Minibinder variants against a CobQ/CobB/MinD/ParA nucleotide binding domain-containing protein

Target sequence: MKSIVLLSSKGGVGKSSLIKQIHRELSRLGYDVWGKDTDPQGTYEQFLSSLNEPNNADFFLYDTQGADSAINRTLLEAIAQADSDNLIIVPVQPTETDLDRALSVAHLLHQFNVRDKAVFVLNRCYREADKETLKSKAMLKSFNIKVAKSVIVNRLRFDQEPTSKIRNDISKLIHEVIL

Starting binder sequence: GEEDRELKRRIARSGMAVPIWFYVTAMVDVVRRRHPGLSDREIAKRALEETARTGLIPREFADATRGIAESIENLEEFEDRAFEWLFEADRLAR

Predicted structure:
């Protein structure tokens, strides 16, 4: 079983929609997936409530709530010392504000010695290779931050049943950083 | 007791503390959604049993933490105390 923790410094980066689409695509690929949303009124909790959980688990997706918290710090400390397979995904919008917040998350991950278990993913991009997306990748890489090659484009109805374009974005990400 | 501390050390050394907490807290949500008439104590107790029955957590963990589920005032307390139990196990393994 592989655990995937979605972590961000603030809401509004599209984290809940992203984790929902990752969950759907892993399930479509034939994997048994469990999930937890720490917000009982969250978008991912609503999605989970519509599912029947499998008896087995290939993946566990954990959606954190908020920023730097006592619970999140304790979880990161436990992940640092765990022998289990744990991945941290940090979604980042390609904006100056969100890039600054991404550096703060990278600092937190360094503080808990878990940066080697994390990958930053550009989310809500205008296009796959637009100027701001490429600049954001280069900037994060200049700080030795591991950034996925795959990006997630901001597409209409992203939070709904995926179109083929949404599925392709998510599948590329999954095969690059999860599988 | 000594048996409880040895169980905690065994869980910490196995690297299973994080997945156990994830599965237990997720099963709390499943039980709550499927059985909205249950009290929080009943939900927590059933979540431990169902997760152990399916093999997602060790039976020994469910048995050792049943007292927590029976003594809580709400599910937030259950999740906090379950995490504390598992985090203490990790600290003891050092």
């Amino acid at each position: 079983m592989k655990s995937i923790v979605l972590l961000s410094s603030k809401g509004g980066v599209g984290k809940s929609s992203l984790i929902k689409q990752i969950h759907r695509e892993l399930s479509r690929l034939g994997y048994d997936v469990w999930g937890k949303d720490t917000d009982p009124q969250g978008t991912y909790e609503q999605f989970l409530s519509s599912l029947n959980e499998p008896n087995n688990a290939d993946f566990f997706l954990y959606d954190t709530q908020g920023a730097d918290s006592a619970i999140n710090r304790t979880l990161l400390e436990a992940i640092a010392q765990a022998d289990s397979d744990n991945l941290i995904i940090v979604p980042v919008q390609p904006t100056e504000t969100d890039l600054d917040r991404a550096l703060s998350v990278a600092h937190l991950l360094h503080q808990f010695n878990v940066r080697d278990k994390a990958v930053f993913v550009l989310n809500r991009c205008y296009r796959e290779a637009d100027k701001e997306t490429l600049k954001s990748k280069a900037m994060l890489k200049s700080f030795n931050i591991k950034v996925a090659k795959s990006v997630i484009v901001n597409r209409l109805r992203f939070d709904q049943e995926p179109t083929s374009k949404i599925r392709n974005d998510i599948s590329k990400l999954i095969h690059e950083v999860i599988l | 007791g000594e048996e409880d501390r040895e169980l905690k050390r065994r869980i910490a050394r196995s690297g299973m503390a994080v997945p156990i907490w994830f599965y237990v807290t997720a099963m709390v949500d499943v039980v709550r959604r499927r059985h909205p008439g249950l009290s929080d104590r009943e939900i927590a107790k059933r979540a431990l049993e169902e997760t152990a029955r399916t093999g997602l957590i060790p039976r020994e963990f469910a048995d050792a933490t049943r007292g927590i589920a029976e003594s809580i005032e709400n599910l937030e307390e259950f999740e906090d105390r379950a995490f504390e139990w598992l985090f203490e196990a990790d600290r003891l393994a050092r």

All structures and binding outcomes here are computed predictions, not measurements.

Round 1 makes F22L in the starting binder, the first template. Phe22, on helix 2, rests against the target's Ser3, Phe60, Tyr62 and Leu75. As a result of F22L, much of the predicted affinity is lost. No reliable bound structure emerges; leucine is probably too small to fill this partly aromatic site.

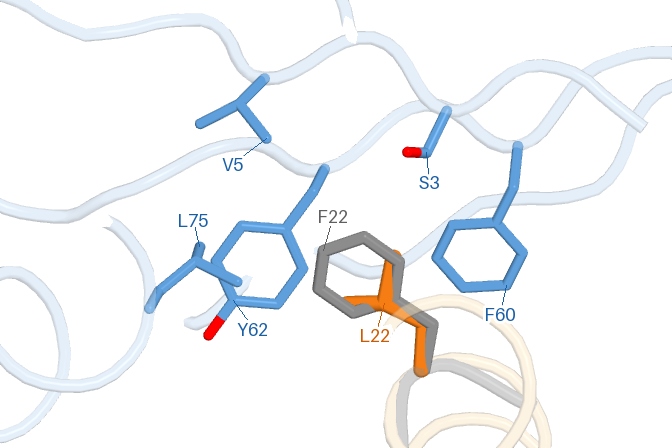
F22L, with the old side chain in gray, the new one in orange, and target residues including Phe60, Tyr62 and Leu75 in blue. These views use one predicted model apiece and draw its polar contacts as dashes; the discussion ignores those that don't recur across predictions.

Round 2 combines F22Y, at the same site, with D29P. Asp29, also on helix 2, forms a salt bridge with target Lys36. Set against the template, the variant is a far weaker binder in the prediction, with no dependable placement. Proline may disrupt the helix and the tyrosine hydroxyl may be costly to bury, but their effects cannot be separated.

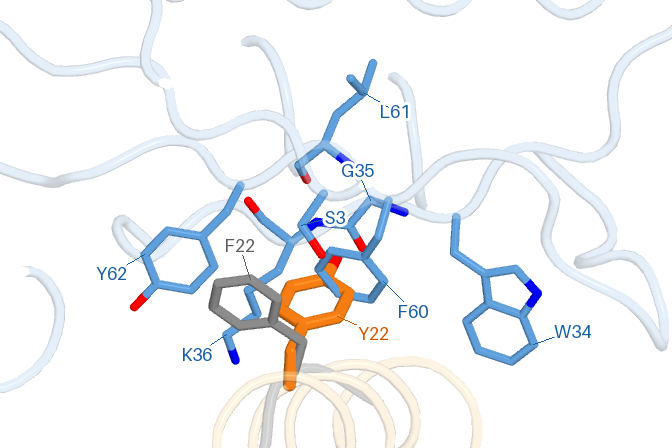
F22Y laid onto the template's pose, near target Ser3, Phe60 and Tyr62.

Round 3 makes V30E and D90L. Val30 on helix 2 lies against target Glu53, while Asp90 on helix 5 only grazes target Gln81. Predicted binding moves sharply downward. The complex is too uncertain to read, though a carboxylate placed beside Glu53 is a plausible cause.

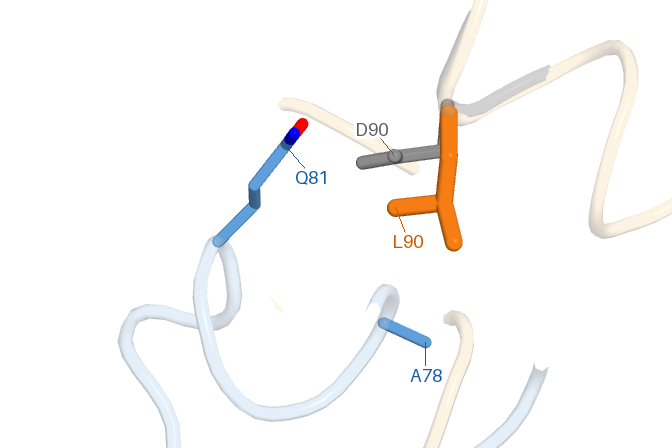
D90L laid onto the template's pose, near target Ala78 and Gln81.

Round 4 makes V18A and L56Y. Val18 on helix 2 contacts target Ala78, and Leu56, in a loop, contacts target Trp34. The pair seems to diminish modelled affinity greatly. The binder finds no convincing position, perhaps because alanine leaves a gap, tyrosine fits poorly, or both.

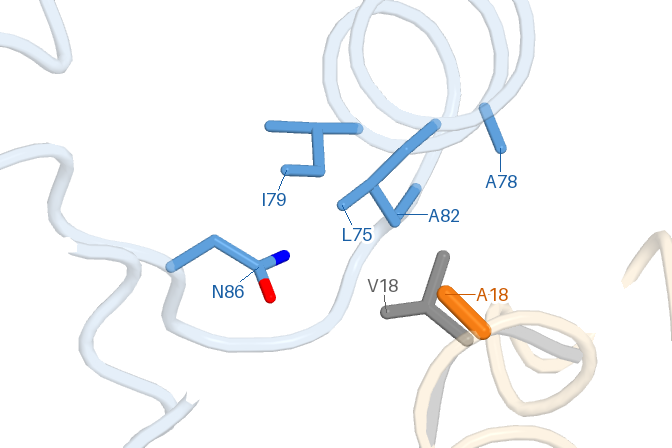
V18A laid onto the template's pose, near target Leu75, Ala78 and Ile79.

Round 5 makes V18L and T54R. Val18 touches target Ala78, and Thr54 on helix 3 has no consistent partner. If these mutations were made, binding would be expected to improve greatly. Leu18 reaches target Ile79 as well as Ala78, and Arg54 forms a salt bridge with target Glu53, which loses its bridge to binder Arg33. Fuller hydrophobic packing, the new charge pair or both may be responsible. This variant becomes the template.

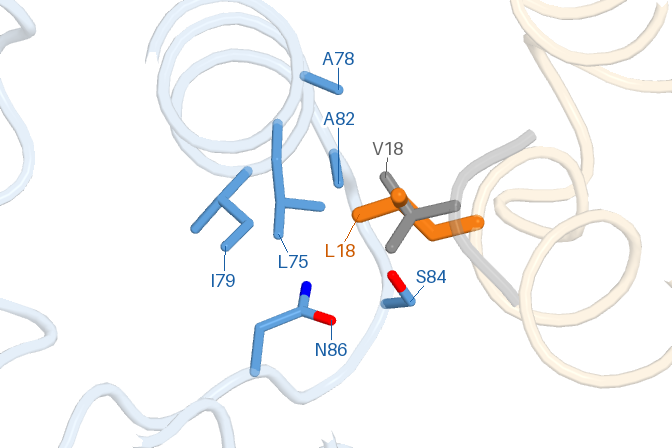
V18L beside target Ala78, Ile79 and Ala82.

Round 6 makes Y23K and V30R on helix 2. Tyr23 lies against the target's Met1, Trp34, Asn56 and Ala57 and hydrogen-bonds to the Ala57 backbone; Val30 touches target Glu53. The mutations render the binder less potent in predicted binding. Lys23 keeps only Met1 and Trp34, while Arg30 touches Trp34 and pairs with Glu53 as binder Arg34 loses that bridge. Trading one salt bridge for another may not repay the loss of the ring and its hydrogen bond.

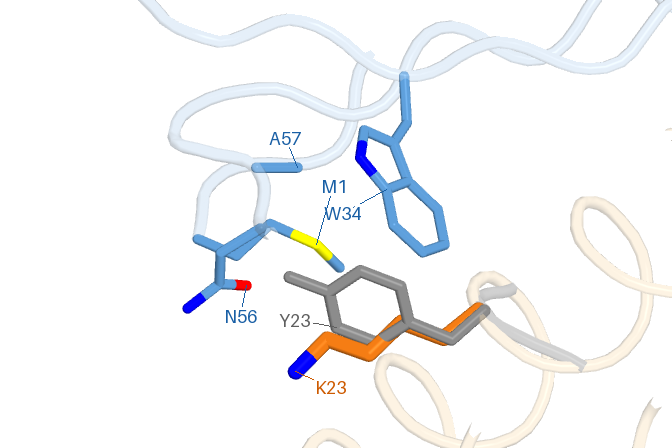
Y23K beside target Met1, Trp34, Asn56 and Ala57.

Round 7 makes V30E alone, replacing the valine that meets target Glu53. As a result, a large part of the computed affinity is lost. Glu30 sits against the target's Glu53 and Pro54, so repulsion between like charges is the likely reason. This mutation could by itself account for round 3.

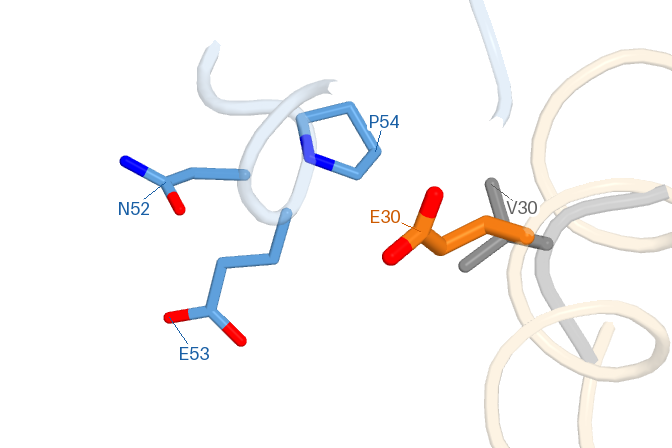
V30E beside target Asn52, Glu53 and Pro54.

Round 8 makes L56Y alone. In this template, binder Leu56 contacts the target's Trp34 and Asn56. Compared with the template, the variant is predicted to be a far weaker binder. Tyr56 leaves both partners, instead touching target Asn55 and hydrogen-bonding to the backbone of target Pro54. These polar contacts appear to be a poor substitute for leucine against the tryptophan ring.

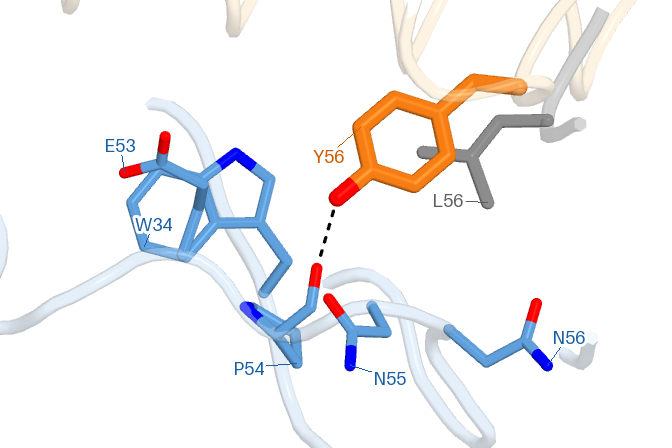
L56Y beside target Trp34, Pro54, Asn55 and Asn56.

Round 9 makes D80Q and F83L on helix 5. Asp80 just brushes target Ile71, and Phe83 rests on target Thr74 and Leu75. The direction of predicted binding is upward. Gln80 settles against Ile71 and hydrogen-bonds to its backbone and to Thr74, while Leu83 keeps the phenylalanine's partners. A longer, neutral amide plausibly suits this target helix, although neither mutation is tested alone. Both pass into the template.

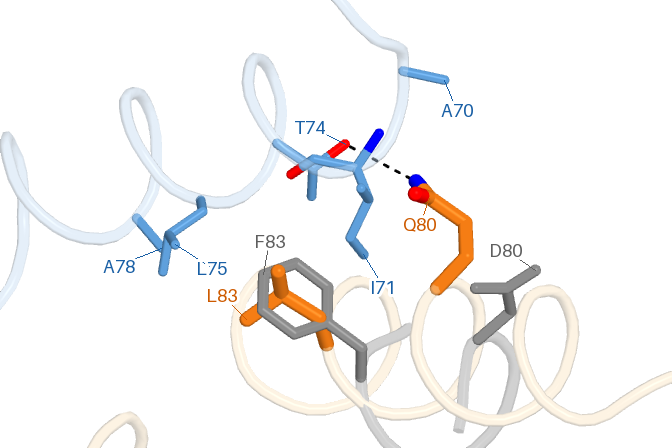
F83L and D80Q beside target Ile71, Thr74 and Leu75.

Round 10 makes A26R and R32L on helix 2. Ala26 contacts target Trp34 and Phe60, and Arg32 only skims target Pro40 and Glu45. The pair seems to leave predicted affinity about intact, and the template stays. Arg26 keeps the alanine's partners, reaches target Leu48 and forms salt bridges with target Glu45 and Glu53; Leu32 makes no lasting contact. Losses nearby, including a hydrogen bond from binder Thr25 to target Lys36, may cancel the gains.

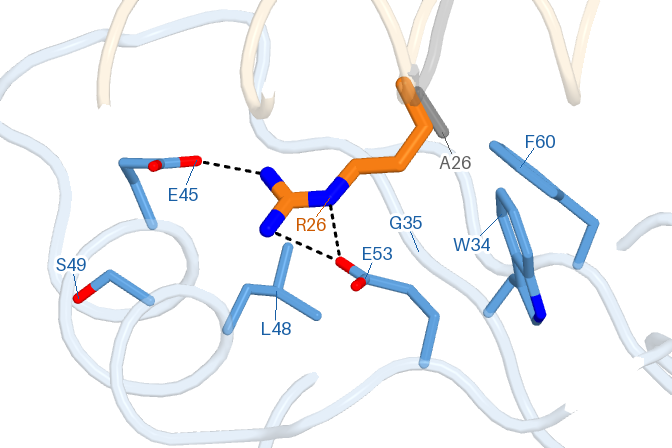
A26R beside target Trp34, Glu45, Leu48, Glu53 and Phe60.

Round 11 makes T25Y and D29N on helix 2. Both old residues hold target Lys36, Thr25 by hydrogen bonds and Asp29 by a salt bridge, though Asp29 also lies near the like charge of target Glu45. If this pair were introduced, binding would be expected to suffer. Tyr25 reaches target Tyr62 and Ile71, and Asn29 hydrogen-bonds to the target's Lys36, Glu45 and Asp37 backbone. However, the salt bridge is gone and binder Trp21 and Phe22 lose Tyr62, either of which could explain the decline.

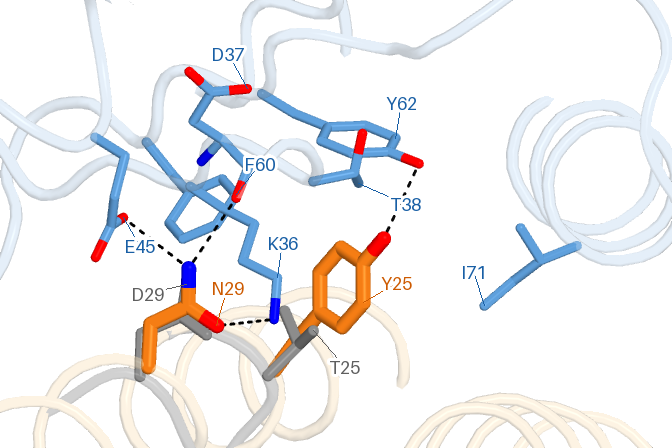
T25Y and D29N beside target Lys36, Glu45, Tyr62 and Ile71.

Round 12 makes T25Y alone, replacing the threonine that bonds to target Lys36. T25Y renders the binder less potent in modelled binding. Tyr25 keeps the backbone hydrogen bond to Lys36 but loses the side-chain one, and it again engages target Tyr62 as binder Trp21 lets go. The large ring probably displaces contacts more useful than those it adds.

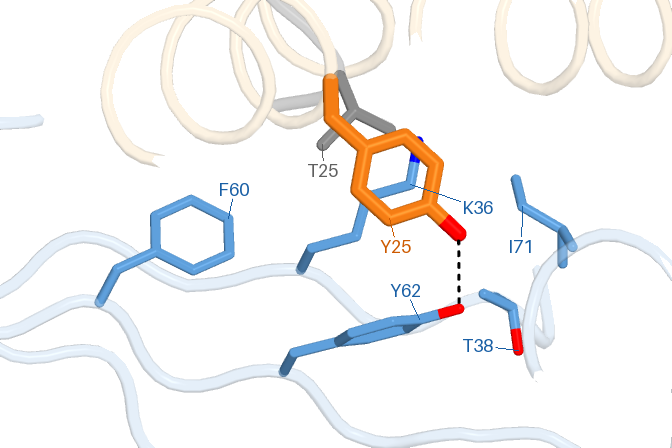
T25Y beside target Lys36, Tyr62 and Ile71.

Round 13 makes R33K and L56G. Arg33 on helix 2 pairs with target Glu45 and lies along target Leu48 and Ser49; binder Leu56 touches target Trp34 and Asn56. As a result of the mutations, predicted affinity drops. Lys33 keeps the salt bridge and hydrogen-bonds to Ser49 but misses Leu48, and Gly56 has no stable contact. Together with round 8, this suggests that the loop leucine matters, though R33K may share the cost.

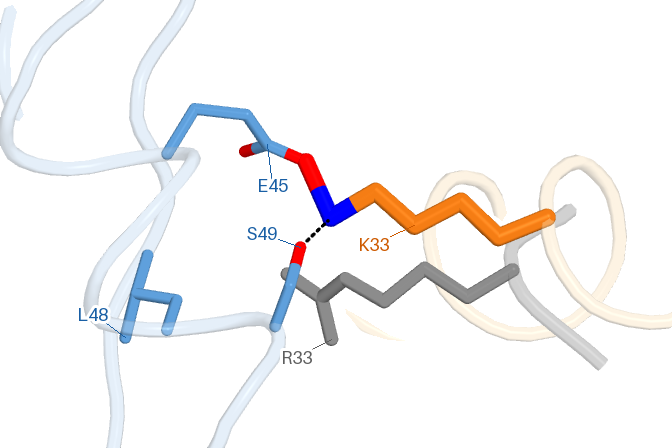
R33K beside target Glu45, Leu48 and Ser49.

Round 14 makes L18Y. Leu18 now sits among the target's Ala78, Ile79 and Ala82. Set against the template, the variant is a weaker predicted binder. Tyr18 loses Ile79, and the neighbouring binder residues Pro19 and Phe22 give up some packing too. The rigid ring may be too bulky for this end of helix 2 to sit closely.

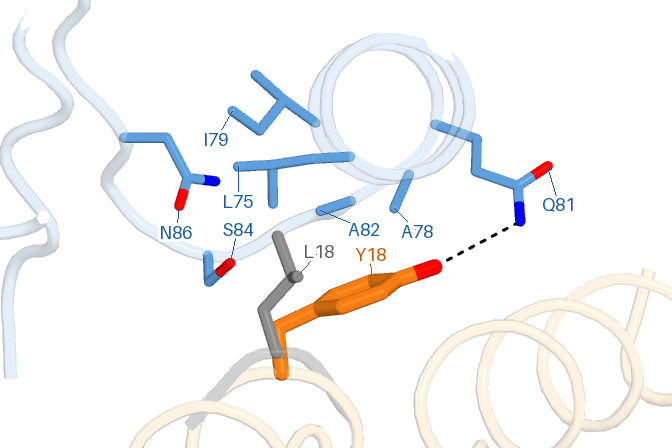
L18Y beside target Ala78, Ile79 and Ala82.

Round 15 makes W21F. Trp21 on helix 2 contacts the target's Tyr62, Ile71 and Leu75. Computed binding moves in no clear direction, and the template is kept. Phe21 retains Tyr62 and Ile71, so a smaller aromatic ring apparently does most of the same work.

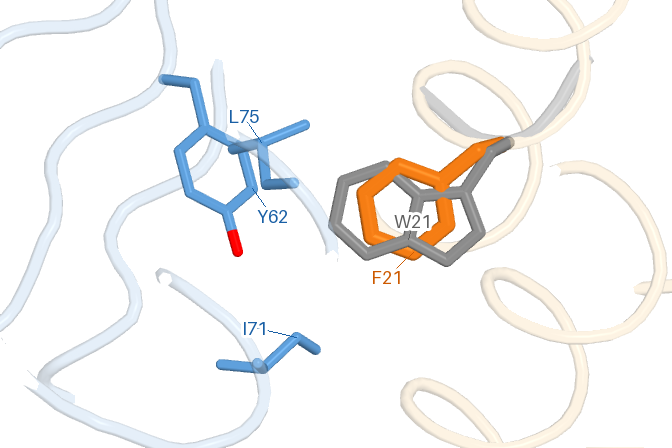
W21F beside target Tyr62, Ile71 and Leu75.

Round 16 makes F87L. Phe87 on helix 5 touches target Ala78. F87L seems to enhance predicted affinity, and it joins the template. Leu87 lies against the target's Glu77, Ala78 and Gln81, suggesting that a branched aliphatic side chain follows this helix surface better than a flat ring. The gain comes even though binder Arg54 loses its salt bridge with target Glu53.

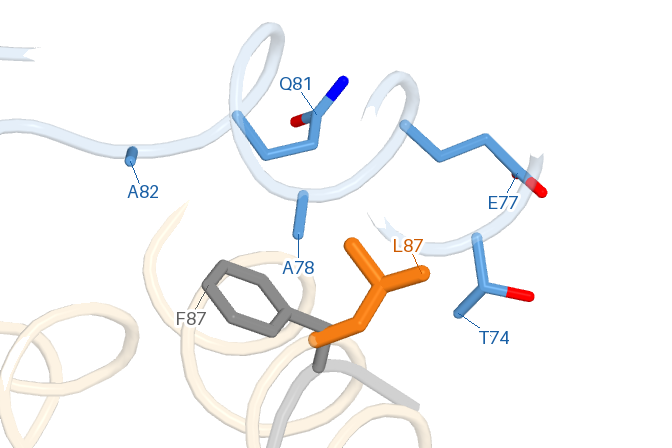
F87L beside target Glu77, Ala78 and Gln81.

The best design overall carries V18L, T54R, D80Q, F83L and F87L. Its interface is modelled with confidence, and it is predicted to bind far better than the starting binder.

Final binder sequence: GEEDRELKRRIARSGMALPIWFYVTAMVDVVRRRHPGLSDREIAKRALEETARRGLIPREFADATRGIAESIENLEEFEQRALEWLLEADRLAR

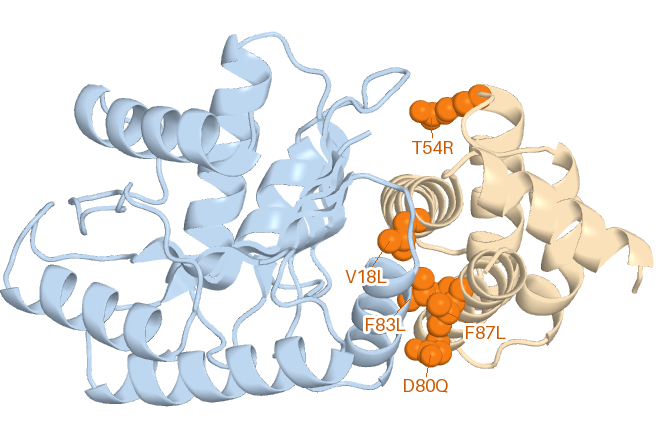
The whole final complex, with the target in pale blue, the binder in pale orange and the side chains that differ from the start as orange spheres.

Against this target, the predictions favor an interface carried by binder helix 2, with hydrophobic side chains of the proper size. Leucine at position 18, facing target Ala78 and Ile79, fares better than tyrosine. Position 21 accepts tryptophan or phenylalanine, and position 22 does best with phenylalanine against target Phe60 and Tyr62. The better designs also keep Tyr23 and the loop residue Leu56 against target Trp34.

Among polar contacts, they favor keeping binder Thr25 and Asp29 on target Lys36, Arg33 and Arg34 toward the acidic patch of target Glu45 and Glu53, and an uncharged valine at position 30. On helix 5 they favor leucine at 87 and, as a pair, glutamine at 80 with leucine at 83. They argue against glutamate at 30, leucine at 22, and tyrosine at 18, 25 or 56. Added salt bridges or hydrogen bonds are no guarantee of better predicted binding, especially when they come at the expense of existing contacts.